How does a protein grip a surface where greasy side chains sit beside charged ones? It has to cover the hydrocarbon while leaving each charge either water or a partner. That is the problem posed by our target, a phosphopantetheine attachment domain protein from Burkholderia.

The target sequence: MTATPTTSGLTRARFLADVASAARVDVSALSDGLAPFEAGLDSLRLLVLIDGWRKVGVELGFGELAERRTLGDWWALIEARGRGGA

Our starting design, a 70-residue minibinder: SFWERGLERLLGKNPSPRTIAEFLTYSFRALGGRISFEEFRRRARRIIRERYPEREVEEALRLFREAILQ

Computed backbone of the complex, before any changes:
């Protein structure tokens, strides 16, 4: 596992674990091409994820994530928002 | 109703006012005019105030109103 620069308190590993848990899939099933809504994530669970990420300093909107289809696109957005962290 | 139970479930996770507002915005739009804005807001306020202090209730409803009136 390679450490990646993250936003305030959200590593890629934690991001993937959070999405996997919310979508009820094993984290090993995730890839950048995976579409979280197609894999079982629903709107309520996404709102809970966003709330949790906001509490650790990552500000994301529901609409912003919903308009992006893949997990890779979600992470790219998070990286763009948090490049001021470590 | 369906959205009211969804709100109750969300509140059980201790969401921030902004997340509450996002839920309200999504839910109100999904109703497609079946309920007026004022009636939806009043019912949402009644539910949220049971668990949140007045300042946070007001913040969530303010953010919701801003999102709808954009």
């Amino acid at each position: 596992m390679t450490a990646t620069p993250t936003t305030s308190g959200l590593t890629r590993a934690r991001f993937l674990a959070d999405v996997a848990s919310a979508a009820r899939v094993d984290v090993s099933a995730l890839s950048d091409g995976l579409a979280p809504f197609e894999a079982g994530l629903d709107s309520l669970r996404l709102l809970v994820l966003i709330d949790g990420w906001r509490k650790v300093g990552v500000e994301l909107g529901f609409g912003e994530l919903a308009e992006r289809r893949t997990l890779g696109d979600w992470w790219a957005l998070i990286e763009a928002r948090g490049r001021g962290g470590a | 109703s369906f959205w009211e139970r969804g709100l109750e479930r969300l509140l059980g996770k201790n969401p921030s006012p902004r997340t509450i507002a996002e839920f309200l915005t999504y839910s109100f739009r999904a109703l497609g005019g079946r309920i007026s804005f004022e009636e939806f807001r009043r019912r949402a306020r009644r539910i949220i105030r049971e668990r949140y202090p007045e300042r946070e209730v007001e913040e969530a409803l303010r953010l919701f109103r801003e999102a709808i009136l954009q």

All structures and outcomes here are computed, not measured.

The binder's first helix lies against target Leu44 and Val48, the following loop meets target Asp51, and the second helix reaches target Leu47, Arg54 and Phe62. Each step mutates the current lead, meaning the best binder so far.

Give me a call on Tyr26 to His: keep, cut, or indifferent?

Result: Keep; predicted binding improves, and this becomes the current lead. On the second helix, tyrosine rests against target Ser43 and Phe62. Histidine retains the Phe62 contact, while binder Arg18 gains packing against target Glu59. A smaller, polar ring may suit this spot better.

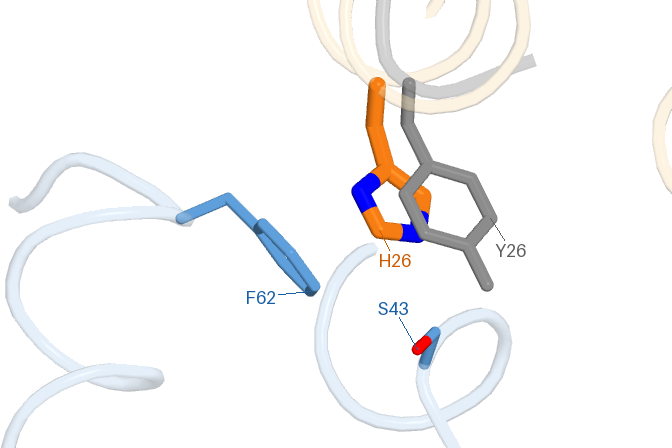
Tyr26 to His beside target Ser43 and Phe62, with the old side chain gray, the new one orange and target residues blue. Throughout, dashed lines are the polar contacts of just the one model drawn; the discussion ignores those that don't recur across predictions.

We are deciding which designs to keep, so should Arg18 to Phe with Glu22 to Trp bind worse than the current lead?

Result: Yes, far worse in the prediction, so we drop it. These second-helix residues form salt bridges, Arg18 to target Glu59 and Glu22 to target Arg54, and Glu22 also hydrogen-bonds to the backbone of target Phe62. With two bulky aromatics instead, the binder cannot be placed reliably. Lost polar pairing is a plausible cause, but we cannot apportion blame.

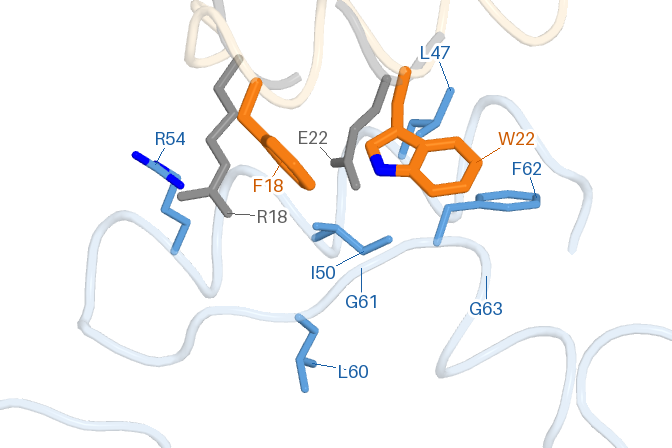
Arg18 to Phe and Glu22 to Trp near target Leu47, Ile50, Arg54 and Phe62.

Would Arg18 to Glu bind better or worse than the current lead?

Result: Worse, as modelled, and the lead stands. Glutamate still lies against target Arg54 and removes a close pairing of positive charges, but it gives up the salt bridge and packing with target Glu59. In this setting, the loss seems to outweigh the relief.

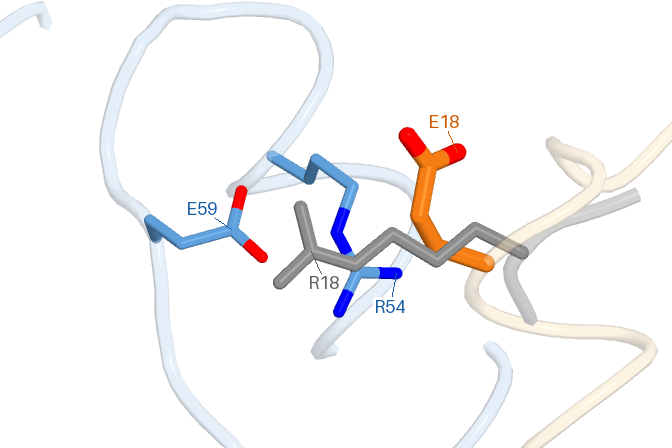
Arg18 to Glu with target Arg54 and Glu59.

Would Arg18 to Glu together with Glu22 to Asp disrupt binding?

Result: No, it is predicted to enhance binding, and both mutations carry forward. Glu18 behaves as before, and Asp22 preserves the bridge to target Arg54 along with the hydrogen bond and packing at target Phe62. Only one methylene separates this variant from the previous one, so shortening residue 22 makes the difference. Perhaps the shorter acid fits better beside Glu18; the contacts do not settle it.

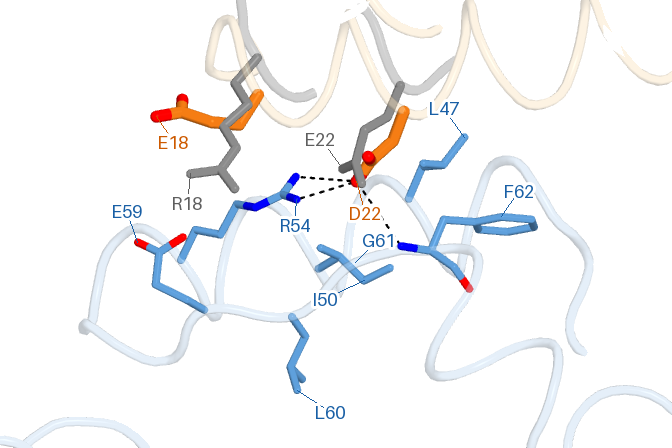
Arg18 to Glu and Glu22 to Asp near target Arg54, Glu59 and Phe62.

Does Ile48 to Leu render the binder less effective?

Result: Yes, far less effective by computation, so it is set aside. Neither side chain, on the binder's third helix, keeps steady contact with the target, yet binder Lys13 loses its packing against target Val48. An indirect shift of the helices is possible, though the size of the drop is unexplained.

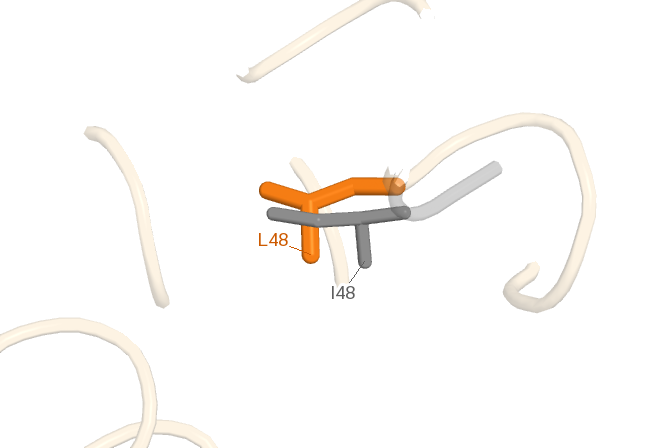
Ile48 to Leu, with no target residue near enough to draw.

What is your call on Arg9 to Glu: keep, cut, or indifferent?

Result: Cut; predicted binding worsens sharply. Arg9, on the first helix, leans on target Leu44, and after the charge reversal no dependable binding arrangement emerges. Leucine is uncharged, so that contact offers no simple electrostatic explanation.

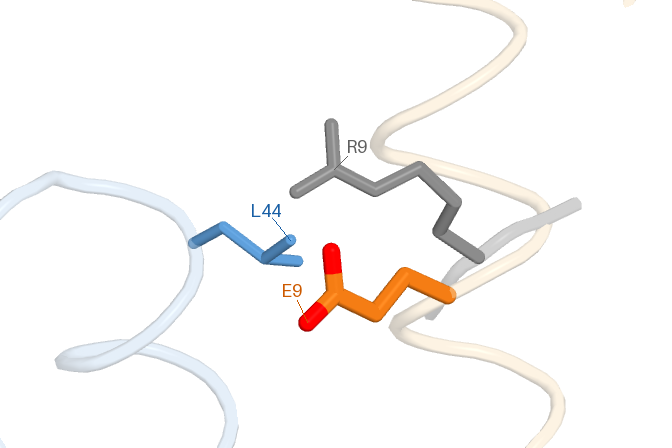
Arg9 to Glu beside target Leu44.

Should Phe2 to Met plus Arg9 to Glu bind worse than the current lead?

Result: No, it is expected to bind about the same, and the lead stays. Glu9 now touches target Leu44 as arginine does. Residue 2, on the first helix, has no lasting target contact in either form, yet methionine offsets the previous penalty, presumably indirectly.

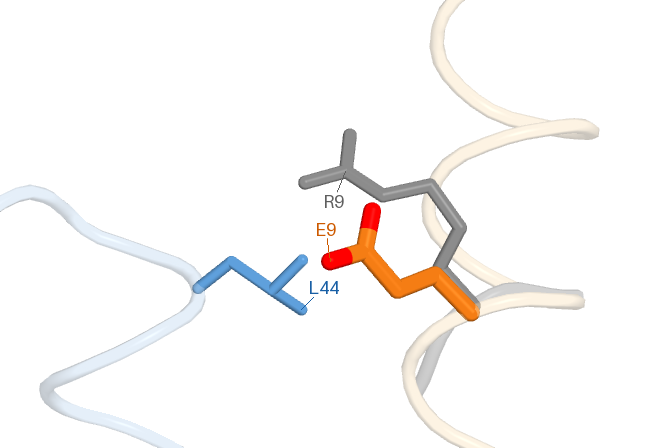
The Arg9 to Glu mutation of this pair, with target Leu44.

Would Leu10 to Ser bind better or worse?

Result: Far worse, the prediction says, and we discard it. Leu10, on the first helix, meets target Leu44, hydrocarbon against hydrocarbon. With serine, the model finds no convincing placement. A small hydroxyl side chain probably covers this greasy patch poorly.

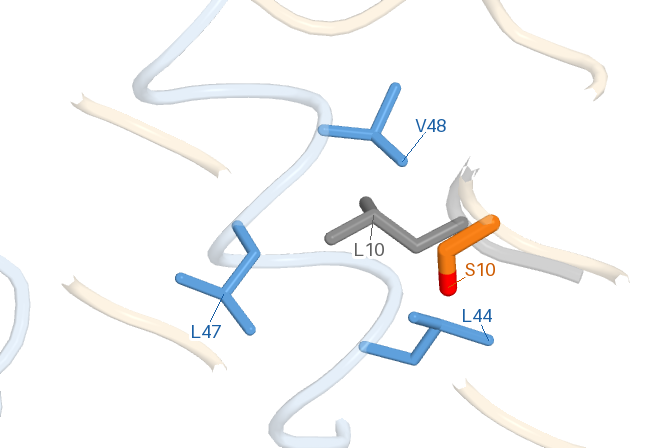
Leu10 to Ser laid onto the earlier design's pose, near target Leu44, Leu47 and Val48.

Would Leu10 to Ser combined with Ser16 to Glu disrupt binding?

Result: Yes, modelled binding is badly disrupted, and neither is kept. The binder sits differently: Ser10 abandons target Leu44 and hydrogen-bonds to target Asp51, with a backbone hydrogen bond to target Lys55. In the loop, Ser16's hydrogen bonds to Asp51 vanish, and Glu16 finds no steady partner. An acid is probably a poor replacement for a hydroxyl facing aspartate, although this step does not isolate that effect.

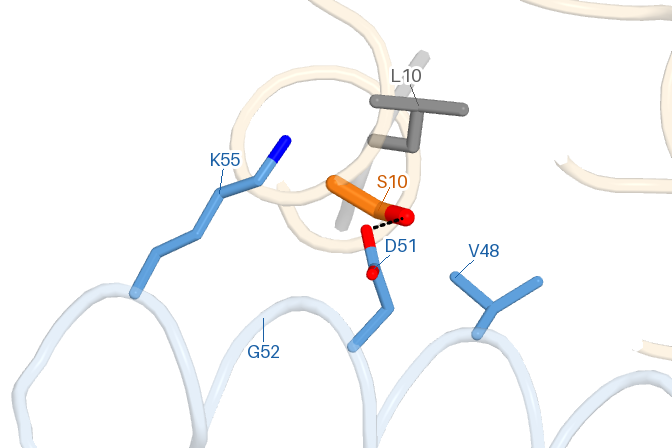
Leu10 to Ser, with the old binder laid onto the new pose, near target Val48, Asp51 and Lys55.

Does Arg9 to Trp make the binder less effective?

Result: Yes, predicted binding is much weaker, so the lead holds. Arginine's contact with target Leu44 gives way to an uncertain placement of the whole binder. Tryptophan is hydrophobic, but its broad, rigid ring may not fit where a flexible chain does.

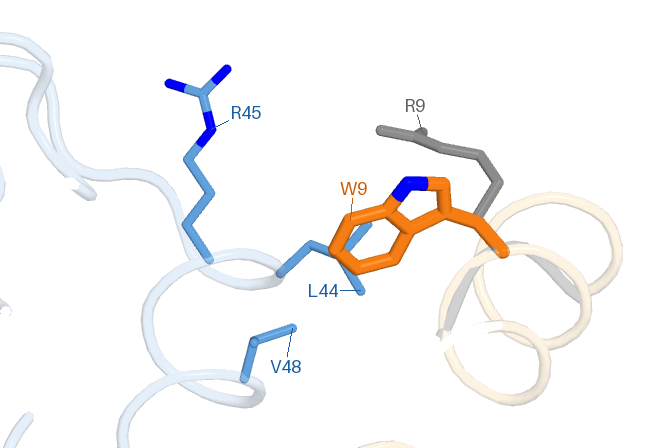
Arg9 to Trp laid onto the earlier design's pose, near target Leu44, Arg45 and Val48.

Give me your call on Lys13 to Leu: keep, cut, or indifferent?

Result: Cut; computed binding falls steeply. Lys13, on the first helix, rests against target Val48, whereas the leucine variant has no well-defined position on the target. This spot may prefer a flexible stem with a polar tip.

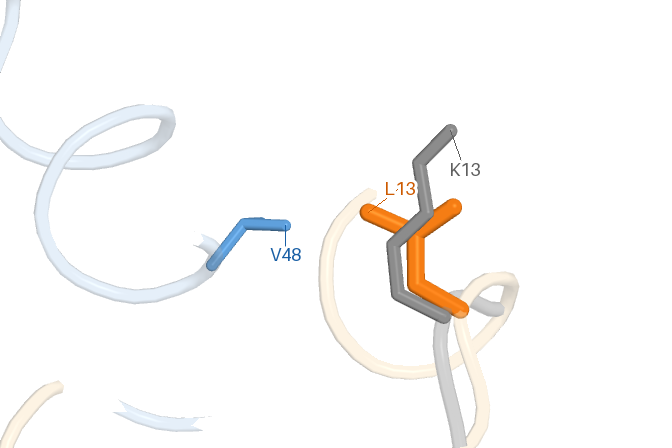
Lys13 to Leu beside target Val48.

May I ask whether Gly6 to Gln, Arg9 to Glu and Lys13 to Gln together should bind worse than the current lead?

Result: No, they are predicted to bind better, and all three first-helix mutations join the lead. Residue 6 grazes target Leu44 before and after, and Glu9 maintains the packing there. Gln13 trades lysine's packing for a light brush with target Val48 and Lys55. Replacing glycine may steady the helix, but the contacts do not explain the gain, and no single mutation can claim it.

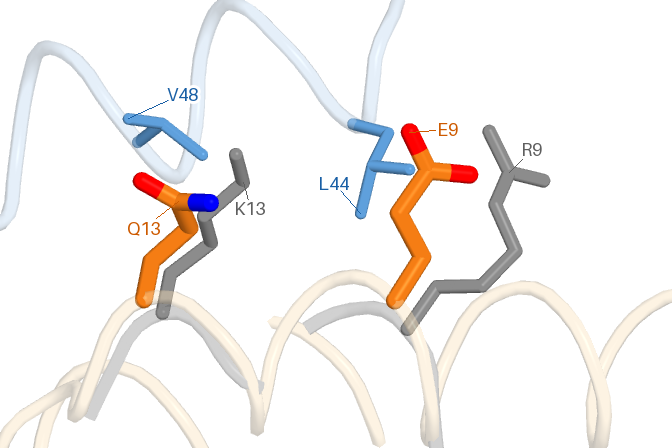
Arg9 to Glu and Lys13 to Gln with target Leu44 and Val48.

Would Pro53 to Ser bind better or worse than the current lead?

Result: Better, as computed, so it carries forward. This loop position has no steady target contact with either residue, but binder Gln13 now settles against target Val48. Releasing proline's backbone constraint might let the helices adjust.

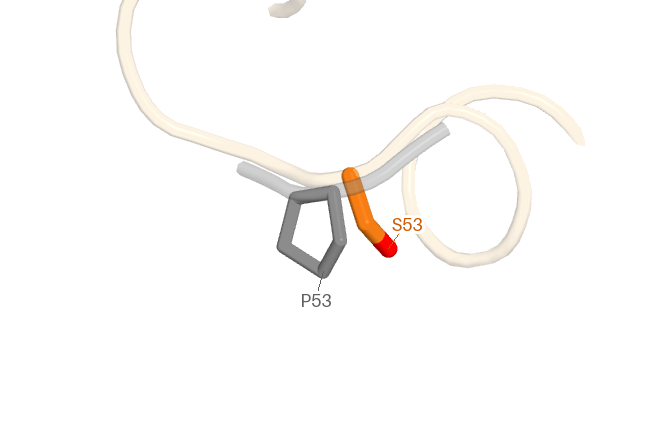
Pro53 to Ser, with no target residue close enough to show.

Would Ile48 to Leu, made on this lead, disrupt binding?

Result: No, predicted binding looks undisturbed, though the lead keeps isoleucine. Again, neither side chain engages the target steadily. The same mutation is very costly in an earlier lead, so its effect appears to depend on the surrounding sequence.

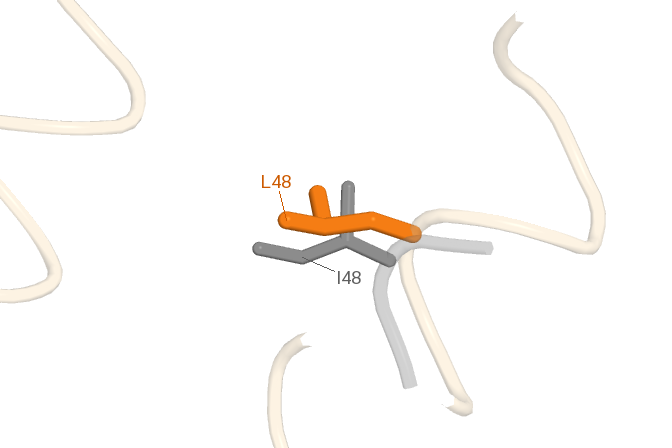
Ile48 to Leu in this lead, with no target residue within drawing range.

Does Asp22 to Leu with Phe23 to Asp render the binder less effective?

Result: Yes, far less effective in the model, and we reject the pair. On the second helix, Asp22 bridges to target Arg54 and touches target Phe62, while Phe23 covers target Leu44 and Leu47. The variant yields no trustworthy complex. Offering grease to a charge and a charge to grease probably hurts, though either mutation could dominate.

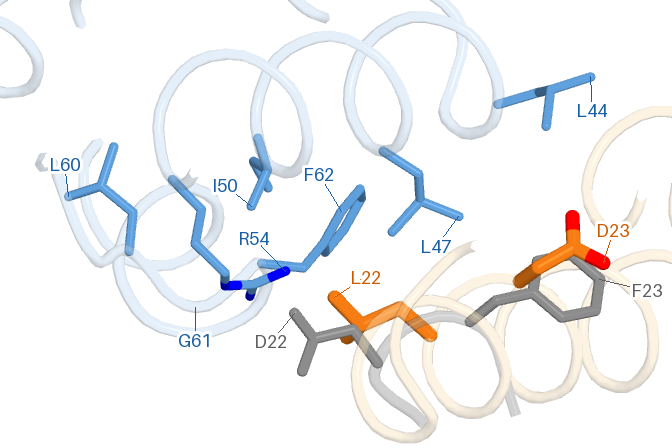
Asp22 to Leu and Phe23 to Asp near target Leu44, Leu47, Arg54 and Phe62.

Your call on Leu10 to Arg: keep, cut, or indifferent?

Result: Cut; expected binding worsens greatly. Leucine sits against target Leu44, but with arginine the binder's position becomes uncertain. Both a small polar residue and a long charged one fare badly here, suggesting a need for hydrophobic packing.

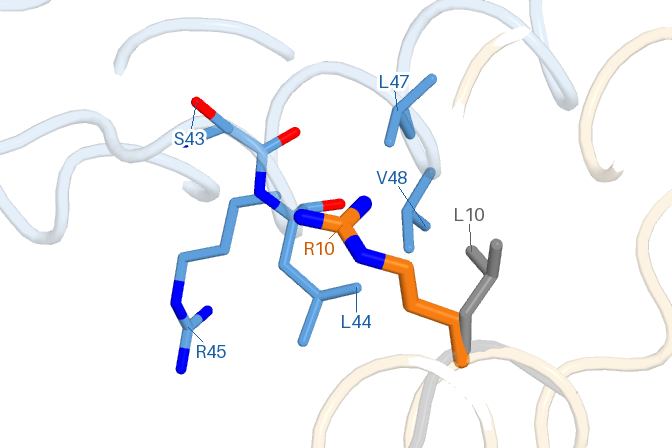
Leu10 to Arg laid onto the earlier design's pose, near target Leu44, Arg45, Leu47 and Val48.

The best design overall carries Gly6 to Gln, Arg9 to Glu, Lys13 to Gln, Arg18 to Glu, Glu22 to Asp, Tyr26 to His and Pro53 to Ser. It is predicted to bind far better than the start, with a confidently modelled interface.

Its sequence: SFWERQLEELLGQNPSPETIADFLTHSFRALGGRISFEEFRRRARRIIRERYSEREVEEALRLFREAILQ

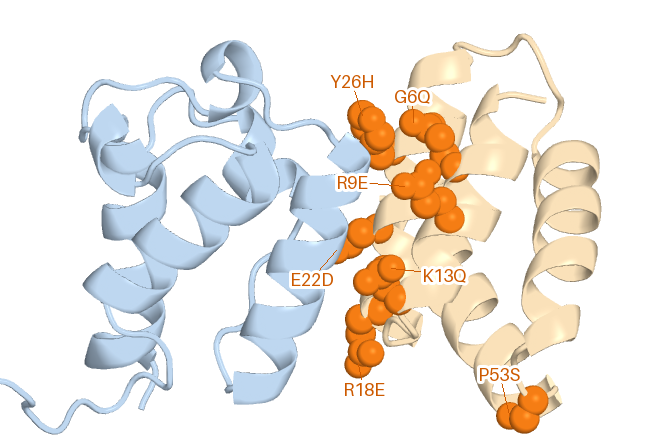
The final complex, with the target pale blue, the binder pale orange and side chains that differ from the start as orange spheres.

So what does this target want? The predictions favor a hydrophobic center, with binder Leu10 and Phe23 on target Leu44, and Phe23 also on target Leu47. Beside it, the small hydroxyl residues Ser16 and Thr19 hydrogen-bond to target Asp51, and Thr19, which is never varied, also bonds to target Arg54.

Around that arginine, they favor the short acid Asp22 for the salt bridge, with Glu18 favored only in its company. Binder His26 supplies a compact ring against target Phe62 and, in the final model, a hydrogen bond to target Ser43. Flexible polar chains, Glu9 and Gln13, suit the contacts with target Leu44 and Val48 when introduced together with Gln6, and serine is preferred to proline at binder position 53.

The predictions discourage polar residues at binder position 10, tryptophan at 9, leucine at 13, paired aromatics at 18 and 22, and swapping the polarity of 22 and 23. They also favor judging mutations in context, since glutamate at 9 or 18 loses alone, yet both belong to the best design.